# Substitutions in a nanobody against a DUF2635 domain-containing protein

The target was a DUF2635 domain-containing protein, possibly a single domain of it: MFIISKRRVILPSSDGTKAHTVPRDYVGEIPDWAADTDYFRALVADGKIGVPESRKDKDTQETAEKPVKVRRGDKTTEE

The starting binder was a 121-residue nanobody: QLQLVESGGGLVQPGGSLRLSCAASGFTIEDAYMAWVRQPHGKGLEYIATILGESDVIWYSDSVKGRFTISRDNAKNTLYLQMNSLKPEDTAMYYCARLVLENDYFTIRYKGQGTQVTVSS

In silico complex, binder last:
Amino acid sequence: MFIISKRRVILPSSDGTKAHTVPRDYVGEIPDWAADTDYFRALVADGKIGVPESRKDKDTQETAEKPVKVRRGDKTTEE
Amino acid sequence: QLQLVESGGGLVQPGGSLRLSCAASGFTIEDAYMAWVRQPHGKGLEYIATILGESDVIWYSDSVKGRFTISRDNAKNTLYLQMNSLKPEDTAMYYCARLVLENDYFTIRYKGQGTQVTVSS
């Protein structure tokens, strides 16, 4: 699941056998088992974690700009 | 020297209450990942409650949620488990444990000797 978190959080699994650590200022994927919990849902409801409905919808309404060409920051040069 | 000493177990009737204590020495529980685990006779260990000190995150298994409460007293370096509405299915050896988190999985770093809880009519 794709999330946005400004704070460091620890997301325990529903069965208590594992936990996923989210660093502060995180934008990216987390395991589905970390998101499929009542605790995670409470954090989203409180506005402490963001879950965009769609990356396009949450990023901008203007999805018609040029595609992002850089998948990784292997160089800071743009073409 | 790291030690965890559990106490407060005993025999109790169904519907009764007990409070377990775990005195920790050699480390500070406020900063630690701590758990209560139990082992019914002839079965494996079951995590029932955790408190993750870094973020104060508390987790309960579905089998105890709403009936058991994990807490700590940082001044006494002591972990507690308040057990209410006890059922015969809660009969087990109860252990206090210090956990570490490795590759998203909890591993028991230290476990006490346990305290027996028996719920019987």

The target site comprised two strand segments, Val9 to Pro12 and Lys18 to Thr21, and the loop between them. It also took in Arg8, Pro31 and the helical residues Trp33, Asp38 and Tyr39.

All structures and binding outcomes described here were computed, not measured. Numbering is sequential along each chain and follows no antibody scheme. Each variant was made from the best design so far, called the baseline, and compared with it.

## 1. Tyr105 to Arg

Binder Tyr105, in the CDR3 loop, had no assignable contacts because the starting design lacked a reliable pose. Arginine left the ranking about the same and was not kept. It only grazed target Thr17 and Lys18, probably too little to anchor the nanobody.

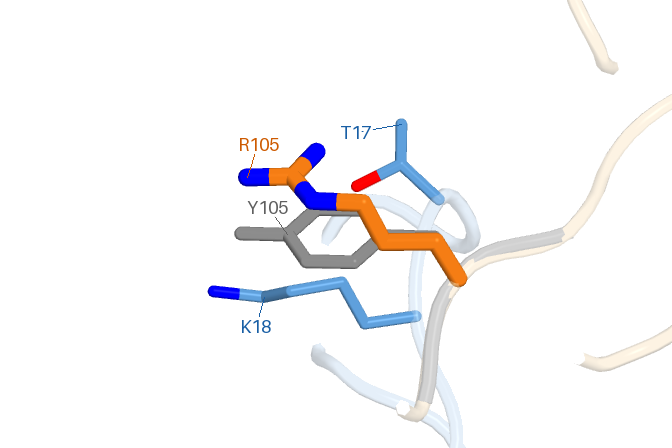
Tyr105 to Arg, with the old side chain in gray, the new in orange, and target Thr17 and Lys18 in blue. These views use one predicted model apiece and draw its polar contacts as dashes; the description keeps to bonds found in a majority of the models.

## 2. Val57 to Gln

Binder Val57, in CDR2 and likewise without defined partners, was replaced by the longer, polar glutamine. The variant ranked lower and was dropped. Its placement remained uncertain, so no contact explained the decline.

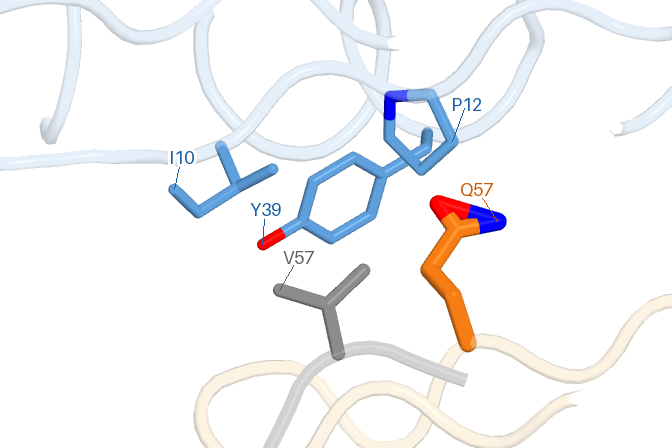
Val57 to Gln, shown with target Ile10, Pro12 and Tyr39.

## 3. Leu52 to Phe

This substitution put an aromatic ring in place of binder Leu52, another CDR2 residue with no established contacts. Predicted affinity hardly moved, and the starting design stayed the baseline. The extra hydrophobic surface was apparently not enough to settle a pose.

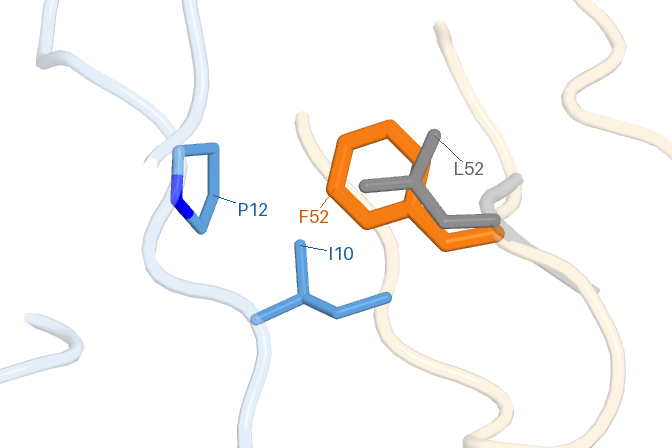
Leu52 to Phe beside target Ile10 and Pro12, with the old binder superposed on the new pose.

## 4. Leu52 to Phe, Gly53 to Asp and Val57 to Gln

The two preceding substitutions were combined with an aspartate at binder position 53, all at CDR2 positions still lacking defined partners. The variant ranked far higher and became the baseline.

A definite pose now emerged. Binder Phe52 lay against target Ile10 and Pro12, and binder Asp53 formed a salt bridge with target Arg8. Binder Gln57 rested on target Val9 and Ile10, hydrogen-bonding to the backbone of the latter and to target Tyr39. Charge pairing, packing and hydrogen bonds plausibly reinforced one another. Asp53 was the new ingredient, but it was never tested alone, so the gain belonged to the combination.

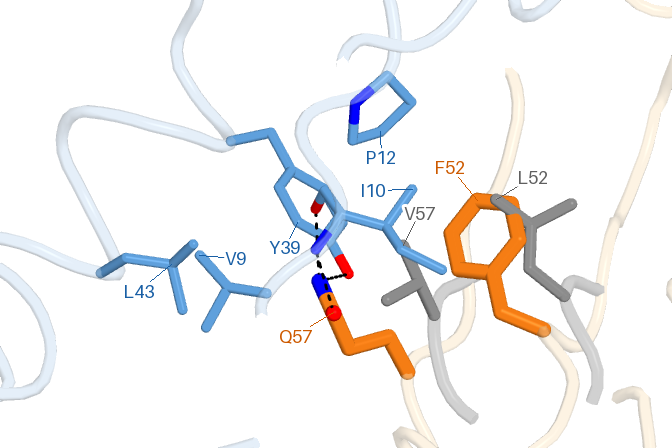
Val57 to Gln and Leu52 to Phe, with target Val9, Ile10, Pro12, Tyr39 and Leu43.

## 5. Tyr105 to Ser

In the new baseline, binder Tyr105 leaned on target Lys18. With serine there, predicted affinity rose, and the substitution was carried forward. The serine made only glancing contact with target Thr17 and Lys18, so no new interaction explained the gain. Perhaps the rigid ring had been awkward to accommodate at this edge.

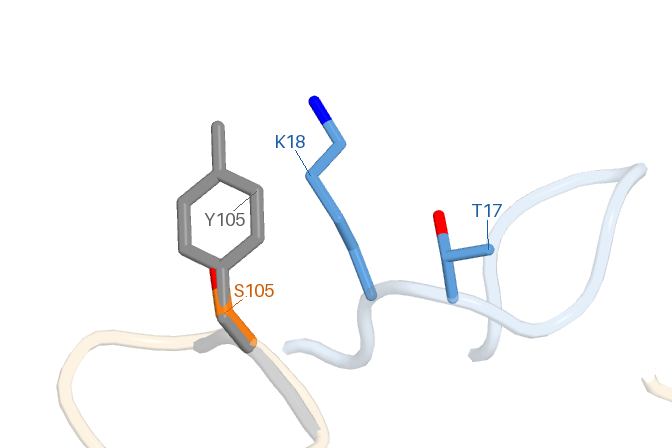
Tyr105 to Ser, next to target Thr17 and Lys18.

## 6. Glu54 to Gly, Ile58 to Lys and Phe106 to Leu

Binder Glu54 had no persistent partner, while binder Ile58 hydrogen-bonded through its backbone to target Tyr39. Binder Phe106 covered target Thr17, Lys18 and Ala19 and shared a main-chain hydrogen bond with that threonine. Replacing all three was computed to be unfavorable, and the baseline stood.

On the binder, Leu106 kept the same contacts and Gly54 gained none, but Lys58 lost the hydrogen bond and merely brushed target Tyr39. That loss may have mattered, although a more flexible glycine or a smaller side chain at 106 could also have contributed.

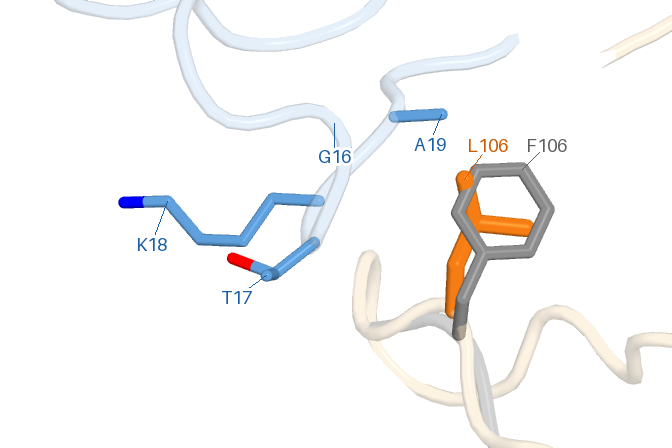
Phe106 to Leu, alongside target Gly16, Thr17, Lys18 and Ala19.

## 7. Trp59 to Asp

Binder Trp59, at the end of CDR2, spread its indole across target Pro12, Asp15, Gly16 and Tyr39. Predicted affinity fell sharply with aspartate, and the variant was discarded. It could no longer be placed reliably. The likely cause was the loss of a broad packing surface, possibly compounded by repulsion from target Asp15.

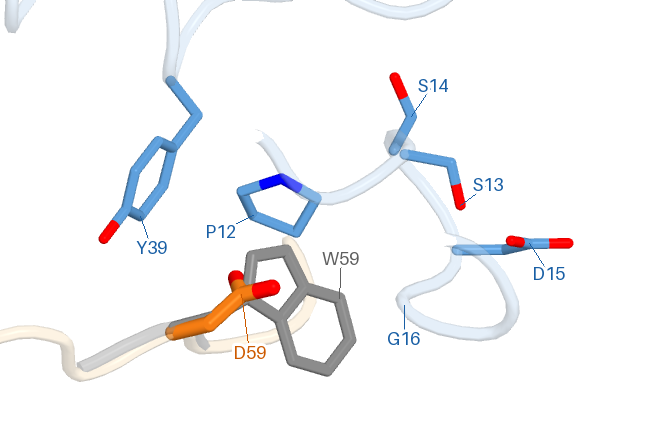
Trp59 to Asp, superposed on the baseline pose, with target Pro12 through Gly16 and Tyr39.

## 8. Phe52 to Leu

Binder Phe52, seated on target Ile10 and Pro12, was returned to the original leucine. The two designs ranked about equally, so phenylalanine stayed. Leucine reached both of those residues and target Tyr39 as well, suggesting that this nonpolar patch did not require an aromatic partner.

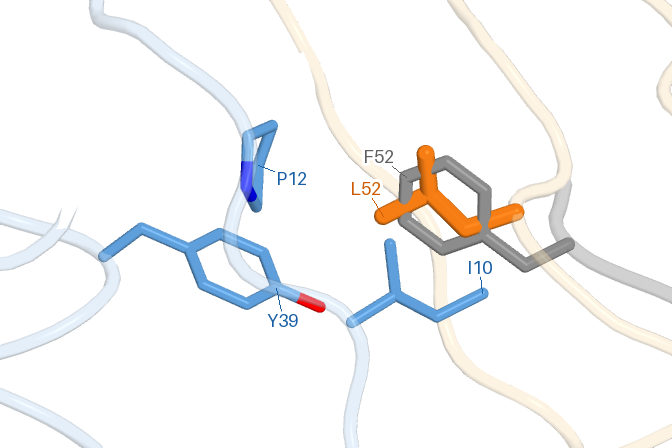
Phe52 to Leu, among target Ile10, Pro12 and Tyr39.

## 9. Trp59 to Ser

Here a small, neutral serine replaced binder Trp59, which spanned target Pro12, Asp15, Gly16 and Tyr39. The variant was far inferior by the score and was not retained. Again the pose became uncertain. Since serine carries no charge, the missing indole was the simplest explanation for both results at this position.

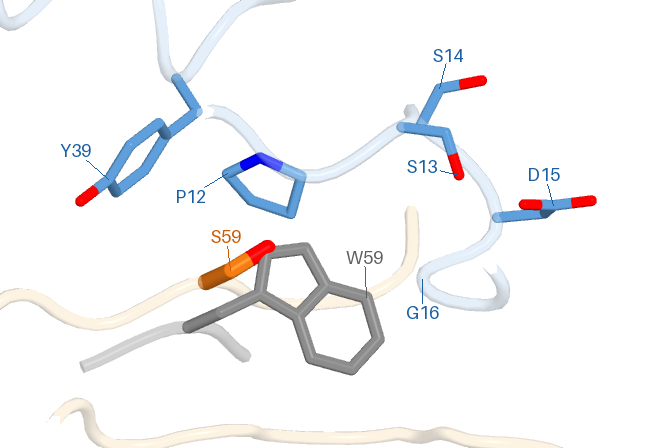
Trp59 to Ser, with target Pro12 through Gly16 and Tyr39.

## 10. Phe52 to Glu

Glutamate took the place of binder Phe52 over target Ile10 and Pro12. This variant ranked far lower, leaving the baseline in place. No dependable pose remained, probably because a carboxylate would have to shed water against nonpolar side chains that offered nothing in return.

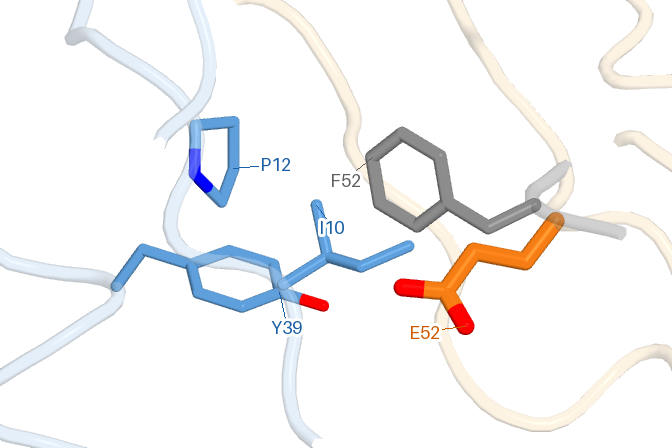
Phe52 to Glu, superposed on the baseline pose, with target Ile10, Pro12 and Tyr39.

## 11. Glu54 to Tyr

Binder Glu54, which made no lasting contact from its place in CDR2, became tyrosine. The substitution was computed to be roughly neutral and was not adopted. The tyrosine just skimmed target Arg8, consistent with a position at the rim of the interface.

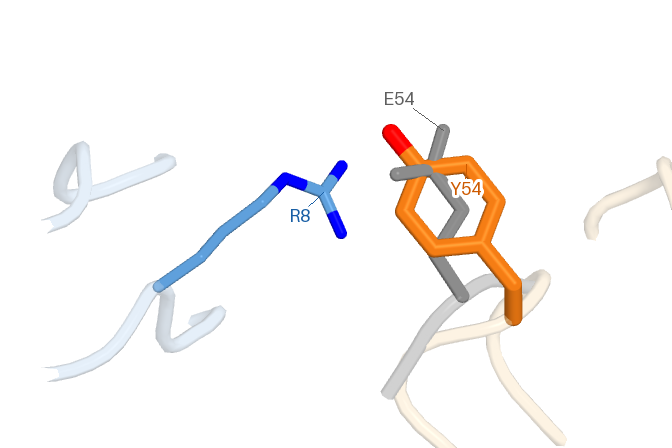
Glu54 to Tyr, near target Arg8.

## 12. Tyr33 to His

Binder Tyr33, in CDR1, hydrogen-bonded to target Arg8 and pressed against target Ile10. The histidine variant ranked higher and became the baseline.

The smaller ring lost the hydrogen bond and scarcely reached target Ile10, so its contacts did not account for the improvement. One possibility was that it left more room for the neighboring CDR2 to settle onto the target.

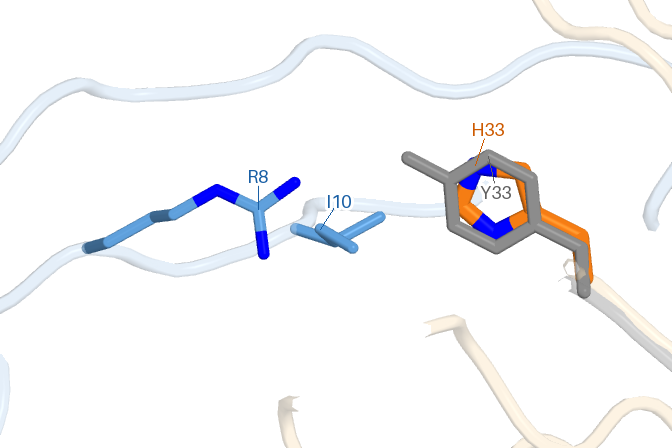
Tyr33 to His, beside target Arg8 and Ile10.

## 13. Phe52 to Tyr, Leu101 to Pro and Phe106 to Trp

Binder Phe52 contacted target Ile10 and Pro12. In CDR3, Leu101 rested on target Ala19, and Phe106 lay along target Thr17 to Ala19. Together the three substitutions were computed to be strongly unfavorable, and none was kept.

Binder Trp106 preserved that position's contacts, but Tyr52 retained only target Ile10, and Pro101 had no steady partner. Binder Asp104, though unchanged, lost its packing against target Ala19 and His20 and its hydrogen bond to the histidine. Proline may have distorted CDR3, but its effect could not be separated from those of the other two.

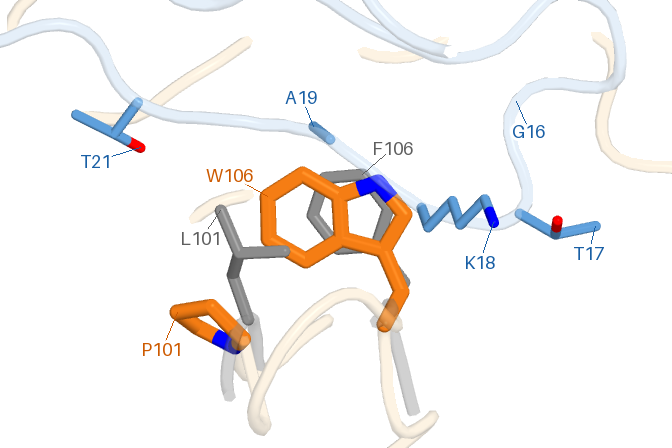
Phe106 to Trp and Leu101 to Pro, with target Gly16 through Ala19 and Thr21.

## 14. Phe52 to Trp, Asp104 to Ser and Ser105 to Glu

Binder Asp104 nestled against target Ala19, His20 and Trp33, with a main-chain hydrogen bond to the alanine and another hydrogen bond to the histidine. Binder Phe52 sat on target Ile10 and Pro12, and binder Ser105 grazed target Thr17 and Lys18. With all three replaced, predicted affinity fell steeply, and the baseline held.

Binder Trp52 added contact with target Tyr39, and binder Glu105 leaned on target Lys18. Binder Ser104 kept the main-chain bond and touched target Trp33, but lost target His20 entirely. That loss was a plausible cause, though bulk at 52 or charge at 105 could not be excluded.

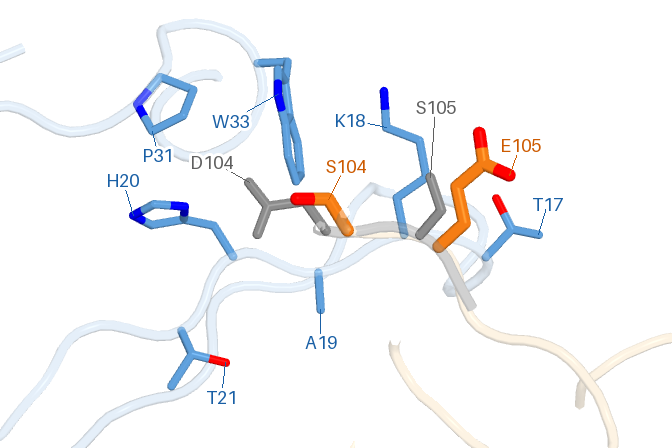
Asp104 to Ser and Ser105 to Glu, with target Thr17 through Thr21, Pro31 and Trp33.

## 15. His33 to Val, Trp59 to Gln and Asp104 to Met

Binder His33 lightly touched target Ile10, and binder Asp104 engaged target Ala19, His20 and Trp33. Binder Trp59, besides its broad packing, now hydrogen-bonded to the backbone of target Ser13. The triple variant ranked far lower and was set aside.

Its pose was too uncertain to assign contacts. Given the earlier results at position 59, losing the tryptophan could have been enough, so little could be inferred about the other substitutions.

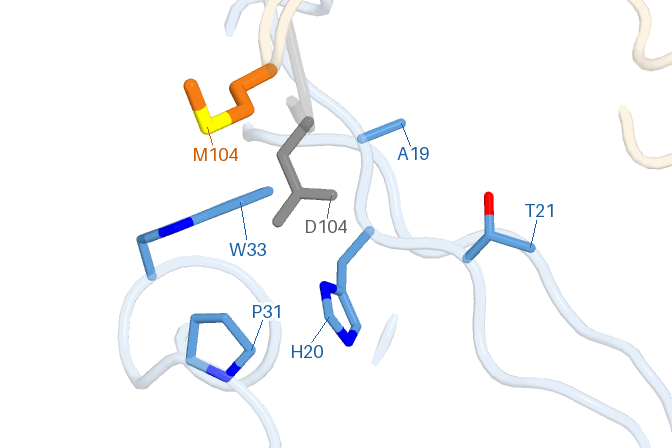
Asp104 to Met, superposed on the baseline pose, with target Ala19, His20, Thr21, Pro31 and Trp33.

## 16. Asp104 to Leu

Binder Asp104, the partner of target Ala19, His20 and Trp33, was changed on its own to the similarly branched but nonpolar leucine. The variant was inferior by the score and was not carried forward.

Only the main-chain bond to target Ala19 survived at this position, and elsewhere binder Tyr47 lost contact with target Gly16. The carboxylate had probably helped seat CDR3 by hydrogen-bonding to target His20, which a leucine side chain cannot do.

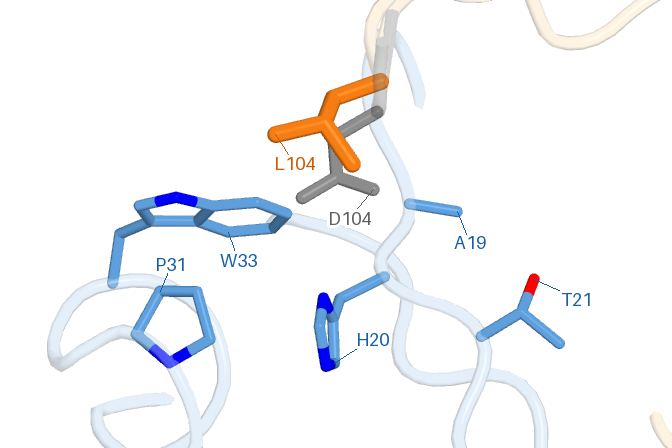
Asp104 to Leu, among target Ala19, His20, Thr21, Pro31 and Trp33.

## 17. Ser105 to Arg

Binder Ser105, in marginal contact with target Thr17 and Lys18, became arginine. Predicted affinity was essentially unchanged, and serine stayed.

Arginine lay against target Lys18, bringing two positive charges close together. Binder Asp53 gained a backbone hydrogen bond to target Arg8 and binder Trp59 reached target Ser14, while binder Tyr47 parted from target Gly16. These effects may have cancelled. The tolerance for arginine also suggested that size alone had not been tyrosine's drawback here.

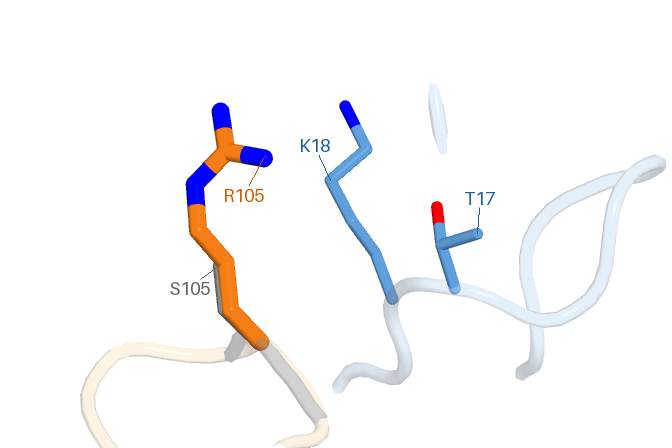
Ser105 to Arg, next to target Thr17 and Lys18.

## The final design and what the target favors

The best design was variant 12: QLQLVESGGGLVQPGGSLRLSCAASGFTIEDAHMAWVRQPHGKGLEYIATIFDESDQIWYSDSVKGRFTISRDNAKNTLYLQMNSLKPEDTAMYYCARLVLENDSFTIRYKGQGTQVTVSS

It ranked far higher than the start and had a confidently predicted interface. It carried Tyr33 to His, Leu52 to Phe, Gly53 to Asp, Val57 to Gln and Tyr105 to Ser.

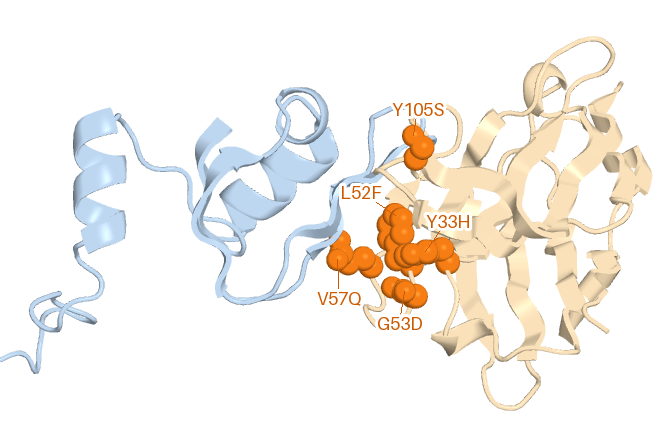
The final complex, with the target in pale blue, the binder in pale orange, and side chains that differ from the start as orange spheres.

The predictions favored a binder that held the site with both CDR2 and CDR3. In CDR2, that meant tryptophan at 59, spanning the target's loop and Tyr39, and phenylalanine or leucine at 52, over target Ile10 and Pro12. Binder Asp53 and Gln57 were favored in combination, one pairing with target Arg8 and the other hydrogen-bonding to target Ile10 and Tyr39.

In CDR3, the predictions favored aspartate at 104, facing target His20. The modelled interface also included main-chain bonds from binder positions 104 and 106, and hydrophobic packing from Leu101 and Phe106, neither of which was changed alone. Histidine at binder position 33 and serine at 105 were preferred to tyrosine, with arginine about as good as serine, while position 54 accepted glutamate or tyrosine. The clearest things to avoid were a small polar residue at 59, a negative charge at 52 and a nonpolar replacement such as leucine at 104.